The target is carbonic anhydrase from Cyanophyceae.

Target sequence: MNHRRIEEILQNNRSWAAQQQQIDPNYFKTLSVGQTPRYLYIGCSDSRLPLTQFMQTEPGEVFVHRNIANQVCLTDINLLSILEYAIDYLHVEHILVCGHYYCGGIQAAFEGVTAVLVDSWVNPIRELYLQNREEIDELSSRESKLNRLAELNVKAQVKNLYQTSIMRNALREDRAPQVHGWVLELQTGLIKDLDISTEGWHLYPSCPTP

Starting minibinder: MEPDMRVYLFANAEEYEEFIAQFRDLIRRVEETRRDGNIVVTKYYIEEDGDEYVIKTIRYPNGNYLVVIFPA

A model of the two together, with the target as the first chain:
Amino acid sequence: MNHRRIEEILQNNRSWAAQQQQIDPNYFKTLSVGQTPRYLYIGCSDSRLPLTQFMQTEPGEVFVHRNIANQVCLTDINLLSILEYAIDYLHVEHILVCGHYYCGGIQAAFEGVTAVLVDSWVNPIRELYLQNREEIDELSSRESKLNRLAELNVKAQVKNLYQTSIMRNALREDRAPQVHGWVLELQTGLIKDLDISTEGWHLYPSCPTP
Amino acid sequence: MEPDMRVYLFANAEEYEEFIAQFRDLIRRVEETRRDGNIVVTKYYIEEDGDEYVIKTIRYPNGNYLVVIFPA
Repeated sequence: MNHRRIEEILQNNRSWAAQQQQIDPNYFKTLSVGQTPRYLYIGCSDSRLPLTQFMQTEPGEVFVHRNIANQVCLTDINLLSILEYAIDYLHVEHILVCGHYYCGGIQAAFEGVTAVLVDSWVNPIRELYLQNREEIDELSSRESKLNRLAELNVKAQVKNLYQTSIMRNALREDRAPQVHGWVLELQTGLIKDLDISTEGWHLYPSCPTP
Repeated sequence: MEPDMRVYLFANAEEYEEFIAQFRDLIRRVEETRRDGNIVVTKYYIEEDGDEYVIKTIRYPNGNYLVVIFPA
């Protein structure tokens, strides 16, 4: 990014804000009152994923979290705080765990990466590959192997989501959102719903709080 | 640590019904509640060898089912 592109972003923002106020003089005032999203989106940080475009949503509809390879890490206070807020305070109706094909984080797990922190971050995906090696290795191309691993990763993150104390409490109290596993096909722009099913997941008890 | 909750996801009614059918003879009480958005919650109270469990099932409008099993 060069110096001129930064100034263009600020100019475009001013033009956009003026247009919004011309259409609706209260547009930004209304937004500033609060939010009542129906959705929590957990997706990848990949710059090619324009959430509001492929979901066709308006401001305030989707509460958003993004990280490399759309992981639900049970020790990640950043994600856990977002999950708590979405479920316990915003009362979202749906959680969307959305991966994508051609994911750099999936590739890093499968083939290795020299970036030390990224390598550590994607290690659970590397373990997932090893657990599913027979299925993945029989696929005929590198592309199909990586894309299948992206799908298995979404299922693994949905499982991790249910393992959180936040979801376990919400399930017990009849207030849990419905969880969806999606993959965006970058080559078409289409969302593939994985329709995740399972032979059963065991959830552990919450730690007592003082 | 022992798990205290089990979760099952079914993408169709046939698999869900086959799963629930295995508990048919253990069911002692059934409660059904309909929620906004065409969501149906059914609780099956079951007993096996003196132990009591709840099987909570949730049918979503898109035809997916969530089943949660935990001690009563």

None of these binders has been made or tested; all structures and binding effects are predictions.

In the binder's first strand, V7 rests against target Y162 and L203 and pairs backbones with W201. Binder Y60 touches target Q178, and binder N64 grazes Q178 and D195. What is the predicted binding consequence of V7→I, Y60→E and N64→T?

Result: Decline, and a steep one. The variant has no reliable bound position. E60 might be repelled by nearby target aspartates, but no substitution can be singled out.

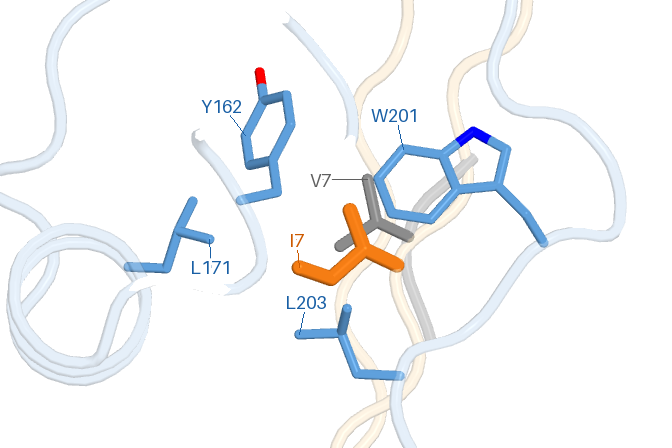
V7→I near target Y162, L171, W201 and L203, with the old side chain gray, the new one orange and target residues blue. Throughout, dashed lines are the polar contacts of just the one model drawn; the discussion ignores those that don't recur across predictions.

Binder Y8 lies against target E199 and G200, and binder N62 hydrogen-bonds to target Q178. Does combining Y8→H and N62→H with V7→I improve predicted binding?

Result: No; it is about the same. I7 adds packing on target W201, while H8 keeps only G200, H62 lets go, and binder L9 loses target Y162. Isoleucine evidently can fit, which shifts suspicion for the previous decline to E60 or T64.

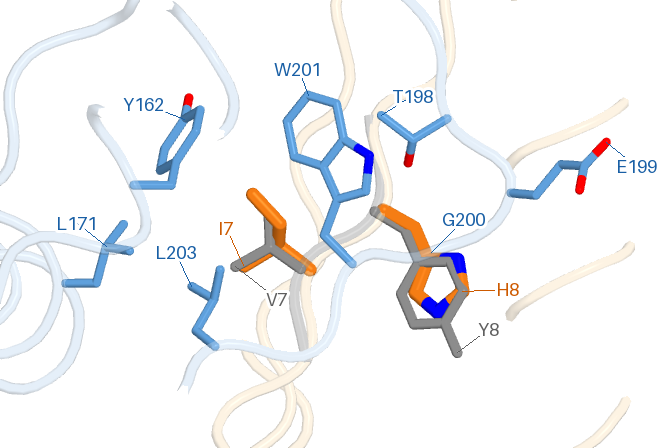
V7→I and Y8→H near target Y162, E199, G200, W201 and L203.

Binder P3 touches target H202 and Y204, and binder R6 lies on H202. Is the P3→D, R6→W variant predicted to bind more poorly than the running best?

Result: No, about equally. W6 stays on target H202 and D3 shifts to P205. Binder D4 loses its salt bridges to target R168 and R172 and its backbone bond to L203; the contacts do not explain why this costs so little.

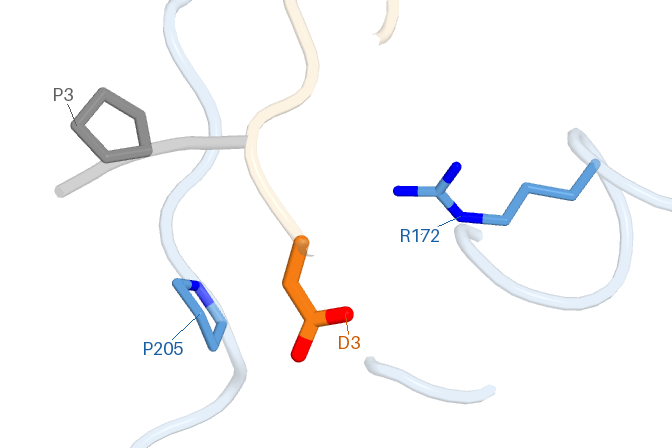
P3→D near target R172 and P205, with the old binder overlaid on the new pose.

Binder D4 forms salt bridges with target R168 and R172. Binder L9 nestles among target Y162, I196, S197, T198 and W201, with a backbone bond to T198. How do D4→Y and L9→R change predicted binding?

Result: A large decline. No dependable complex emerges. Since D4's salt bridges were dispensable in the previous variant, the likelier cause is arginine's charge in a largely hydrophobic pocket.

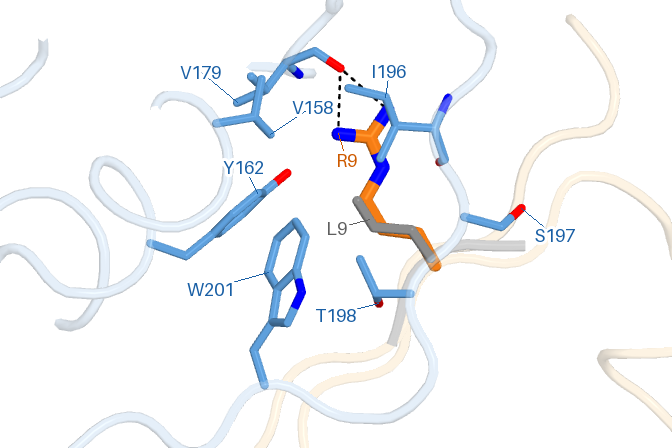
L9→R near target V158, Y162, I196 and W201.

Binder M5 fits among target R168, L171, R172 and L203, pairing backbones with L203, while binder N62 bonds to target Q178. Do M5→A and N62→I improve predicted binding?

Result: No, a major regression. The binder's placement becomes uncertain. N62's bond was lost earlier without net harm, so the likelier problem is alanine leaving methionine's space unfilled.

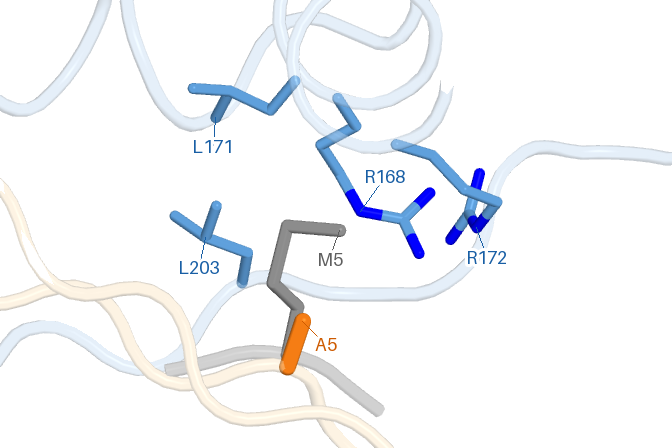
M5→A near target R168, L171, R172 and L203, overlaid on the earlier design's pose.

Binder K56, in the fourth strand, forms a salt bridge with target D174 and hydrogen-bonds to the backbone of L171. Nearby, binder Y60 touches target Q178. Is the K56→P, Y60→T variant a poorer predicted binder?

Result: Yes, far poorer, with no trustworthy docking. Proline removes the charge and may distort the strand, though losing Y60's ring could also matter.

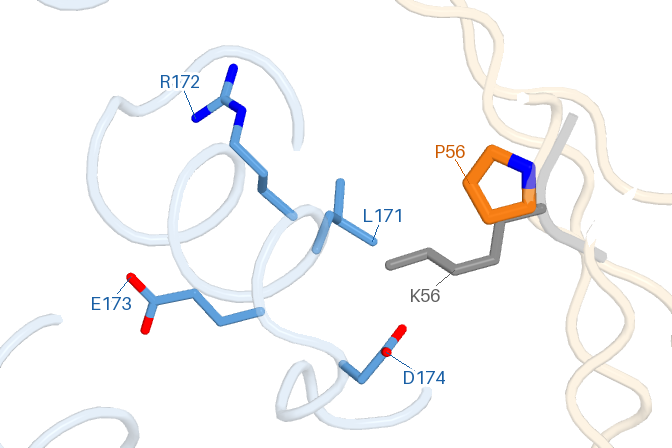
K56→P near target L171, R172 and D174, overlaid on the earlier design's pose.

Binder P3 contacts target H202 and Y204, R6 contacts H202, and Y60 contacts Q178. What is the predicted consequence of P3→W, R6→W and Y60→N?

Result: A sharp decline. The variant finds no convincing position. W6 was tolerated before, so bulk at position 3 or the loss of Y60 seems more likely responsible.

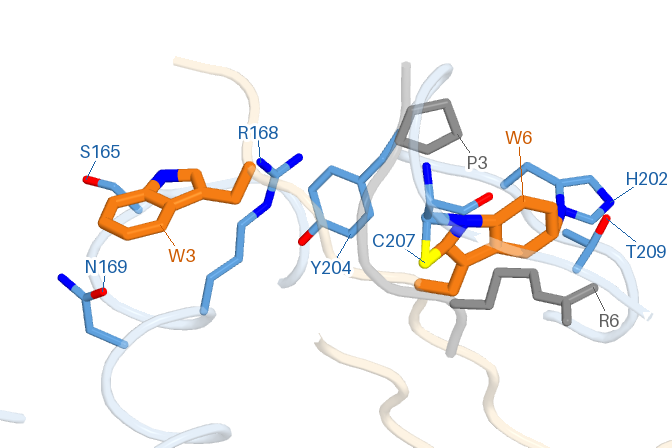
P3→W and R6→W near target R168, H202 and Y204.

Binder M5 lies between target leucines L171 and L203 and arginines R168 and R172; binder N64 only brushes target Q178 and D195. Do M5→D and N64→S improve predicted binding?

Result: No, a severe regression, leaving the bound arrangement unresolved. Despite the neighboring arginines, this spot probably needs a long nonpolar side chain, which neither aspartate nor alanine supplies. S64's share is unknown.

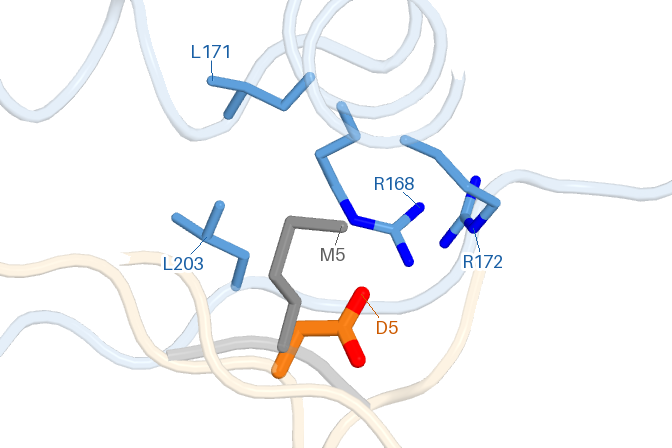
M5→D near target R168, L171, R172 and L203, overlaid on the earlier design's pose.

Binder L9 and L66 both press on target Y162, and binder P3 touches target H202 and Y204. Is the P3→G, L9→M, L66→F variant predicted to bind more poorly?

Result: Yes, much more poorly. No clear binding mode remains. Reshaping both leucines may spoil the fit around Y162, and glycine may loosen the binder's N-terminal loop.

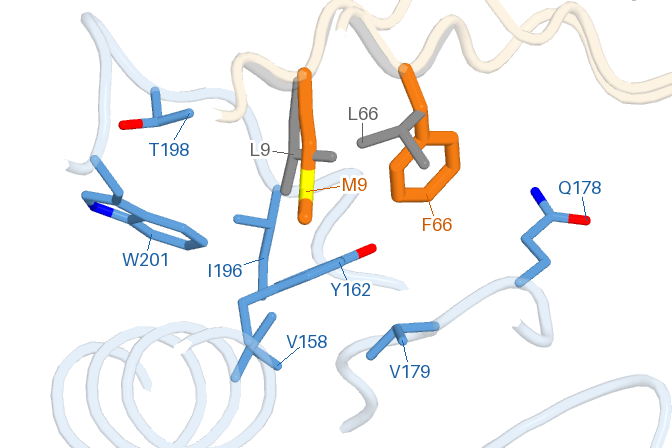
L9→M and L66→F near target V158, Y162 and W201, overlaid on the earlier design's pose.

Binder V7 and L9 share target Y162 while pairing backbones with W201 and T198, respectively; binder P3 meets target H202 and Y204. What do P3→M, V7→Y and L9→I do to predicted binding?

Result: A large decline, with no credible complex. Tyrosine may be too big where valine and isoleucine fit, although the other substitutions could contribute.

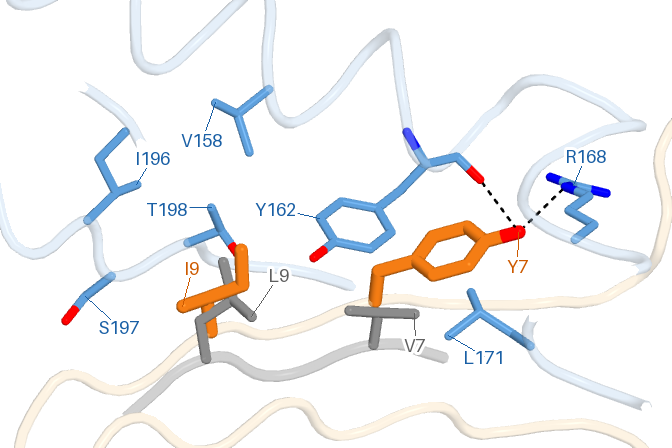
V7→Y and L9→I near target Y162, L171 and I196.

Binder R6 touches target H202, R35 hydrogen-bonds to the backbone of target D174, and L66 leans on target Y162. Do R6→Y, R35→M and L66→V improve predicted binding?

Result: No, a deep regression. The binder cannot be placed reliably. Position 6 has accepted an aromatic ring, so losing R35's hydrogen bond or shortening L66 is more suspect.

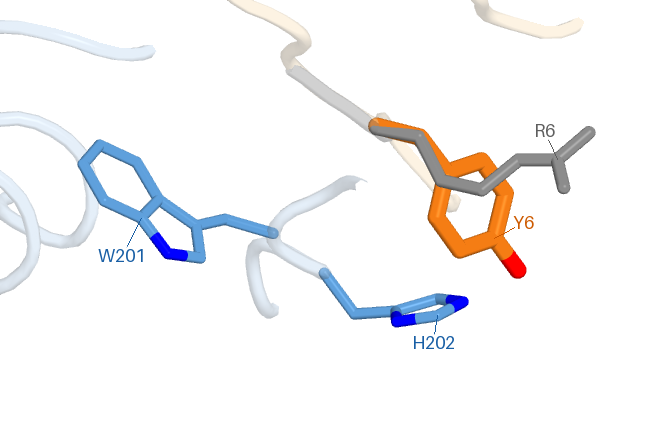
R6→Y near target W201 and H202, overlaid on the earlier design's pose.

Binder M1 rests on target Y204 and P205, and binder R6 lies against target H202 without a hydrogen bond. Is the M1→H, R6→T variant a poorer predicted binder?

Result: No, it is a better one, and it becomes the running best. H1 touches target Y204 and C207. T6 touches target G200 and H202 and hydrogen-bonds to H202. Threonine favors strands and offers a hydroxyl close to the backbone, which may help, but the gain belongs to the pair.

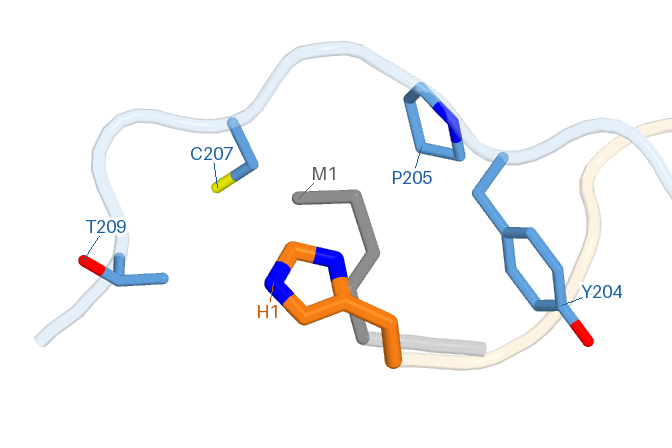
M1→H near target Y204, P205 and C207.

With H1 and T6 in place, binder N62 bonds to target Q178, N64 skims Q178 and D195, and F70 has no lasting target contact. What is the predicted consequence of N62→D, N64→R and F70→Y?

Result: Improvement, and all three carry forward into the running best. D62 keeps the bond to Q178, and Y70 stays off the target. R64 forms salt bridges with target D193 and D195. A long, positive side chain reaching this acidic patch is the most plausible explanation, though it is not tested alone.

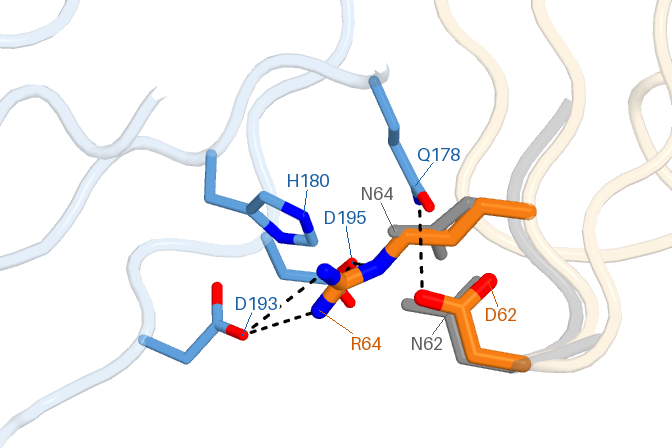
N62→D and N64→R near target Q178, H180, D193 and D195.

Binder P3 touches target H202 and Y204, D4 engages target R168, R172 and the L203 backbone, and T6 bonds to H202. Do P3→D, D4→E and T6→W improve predicted binding?

Result: No; it is neither clearly better nor worse. The contacts rearrange: D3 makes a backbone hydrogen bond with target R168, E4 trades the arginines for H202 and Y204, and W6 only leans on H202. Binder M5 loses packing on target L203, while binder R35 gains target R175. Gains and losses may cancel.

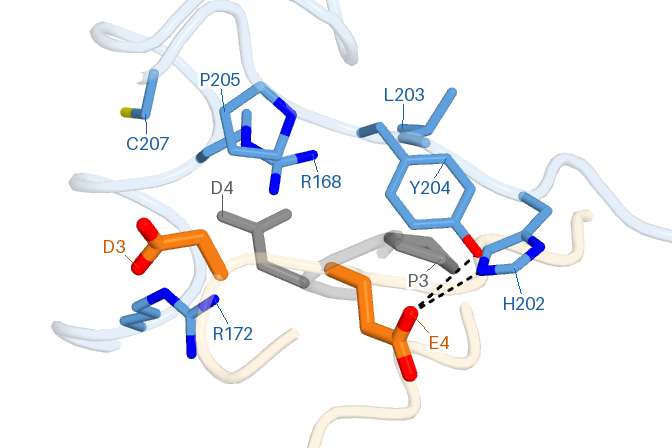
P3→D and D4→E near target R168, R172, H202, Y204 and P205.

In the running best, D4 still pairs with the target arginines and T6 touches target G200 and H202. Are D4→E and T6→W, with P3 retained, predicted to give a poorer binder?

Result: Yes, a poorer one. E4 keeps the salt bridges and W6 hydrogen-bonds to target H202, though it loses G200, so the contacts explain little. The previous variant differs only by D3, which apparently offsets this pair's cost.

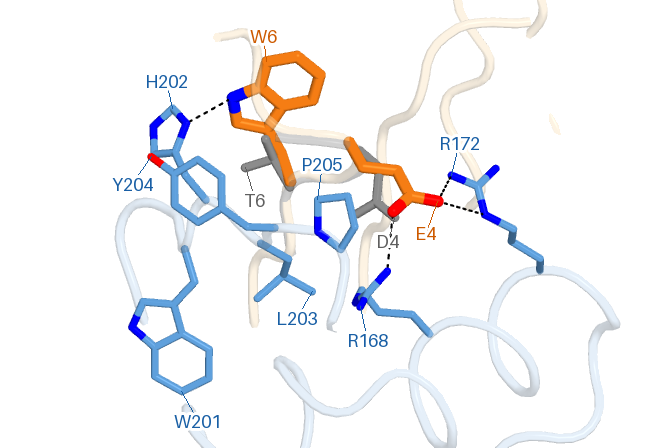
D4→E and T6→W near target R168, R172, H202 and L203.

Binder T6 bonds to target H202, L9 occupies the pocket by target Y162 and W201, and R64 bridges to target D193 and D195. How do T6→E, L9→F and R64→N change predicted binding?

Result: Decline. E6 touches H202 without a hydrogen bond, and N64 only grazes target Q178. F9 stays in the pocket but loses its backbone bond to target T198, while binder V7 shifts its packing from Y162 to W201. Any of these losses could contribute.

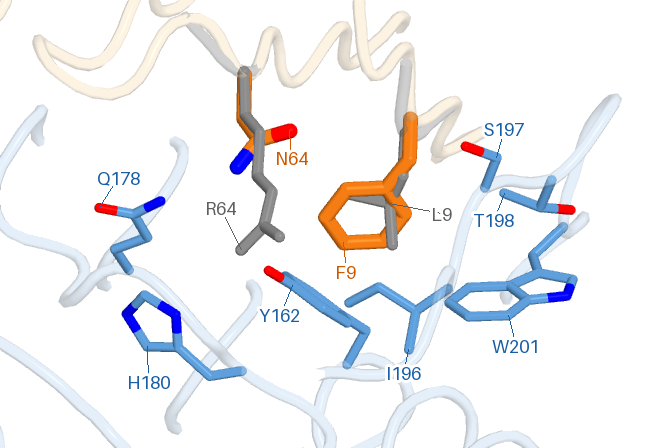
L9→F and R64→N near target Y162, Q178, I196, T198 and W201.

The best design overall carries M1→H, R6→T, N62→D, N64→R and F70→Y. It is predicted to bind far better than the start, with a confidently modelled interface.

Final sequence: HEPDMTVYLFANAEEYEEFIAQFRDLIRRVEETRRDGNIVVTKYYIEEDGDEYVIKTIRYPDGRYLVVIYPA

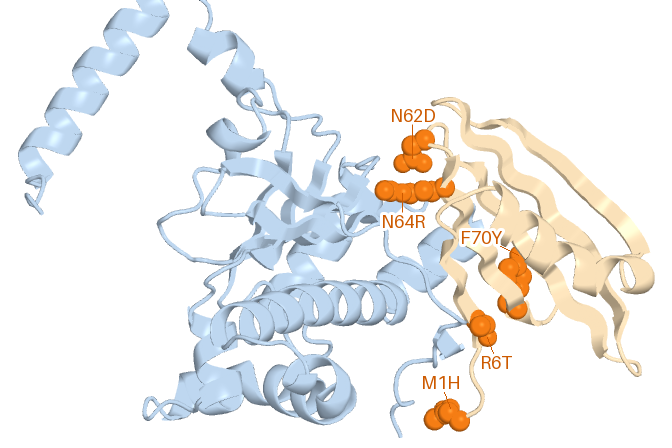
The final complex, with the target pale blue, the binder pale orange and side chains that differ from the start as orange spheres.

What does this target want from a binder? The predictions favor a first strand that pairs backbones with target T198, W201 and L203. Its hydrophobic side chains should be well sized: methionine at binder position 5, valine or isoleucine at 7, and leucine at 9, with binder L66 also against target Y162.

Around that core, they favor polar partners: binder T6 for target H202, D4 for R168 and R172, and D62 for Q178, although these positions tolerate some change. Positive side chains suit the target's aspartates, with binder R35, K43 and K56 around D174 and binder R64 at D193 and D195.

The predictions argue against small or charged residues at binder position 5, charge at 9, a large ring at 7, proline at 56, and replacing Y60 or L66. Each warning comes from substitutions made in combination, so none is established alone.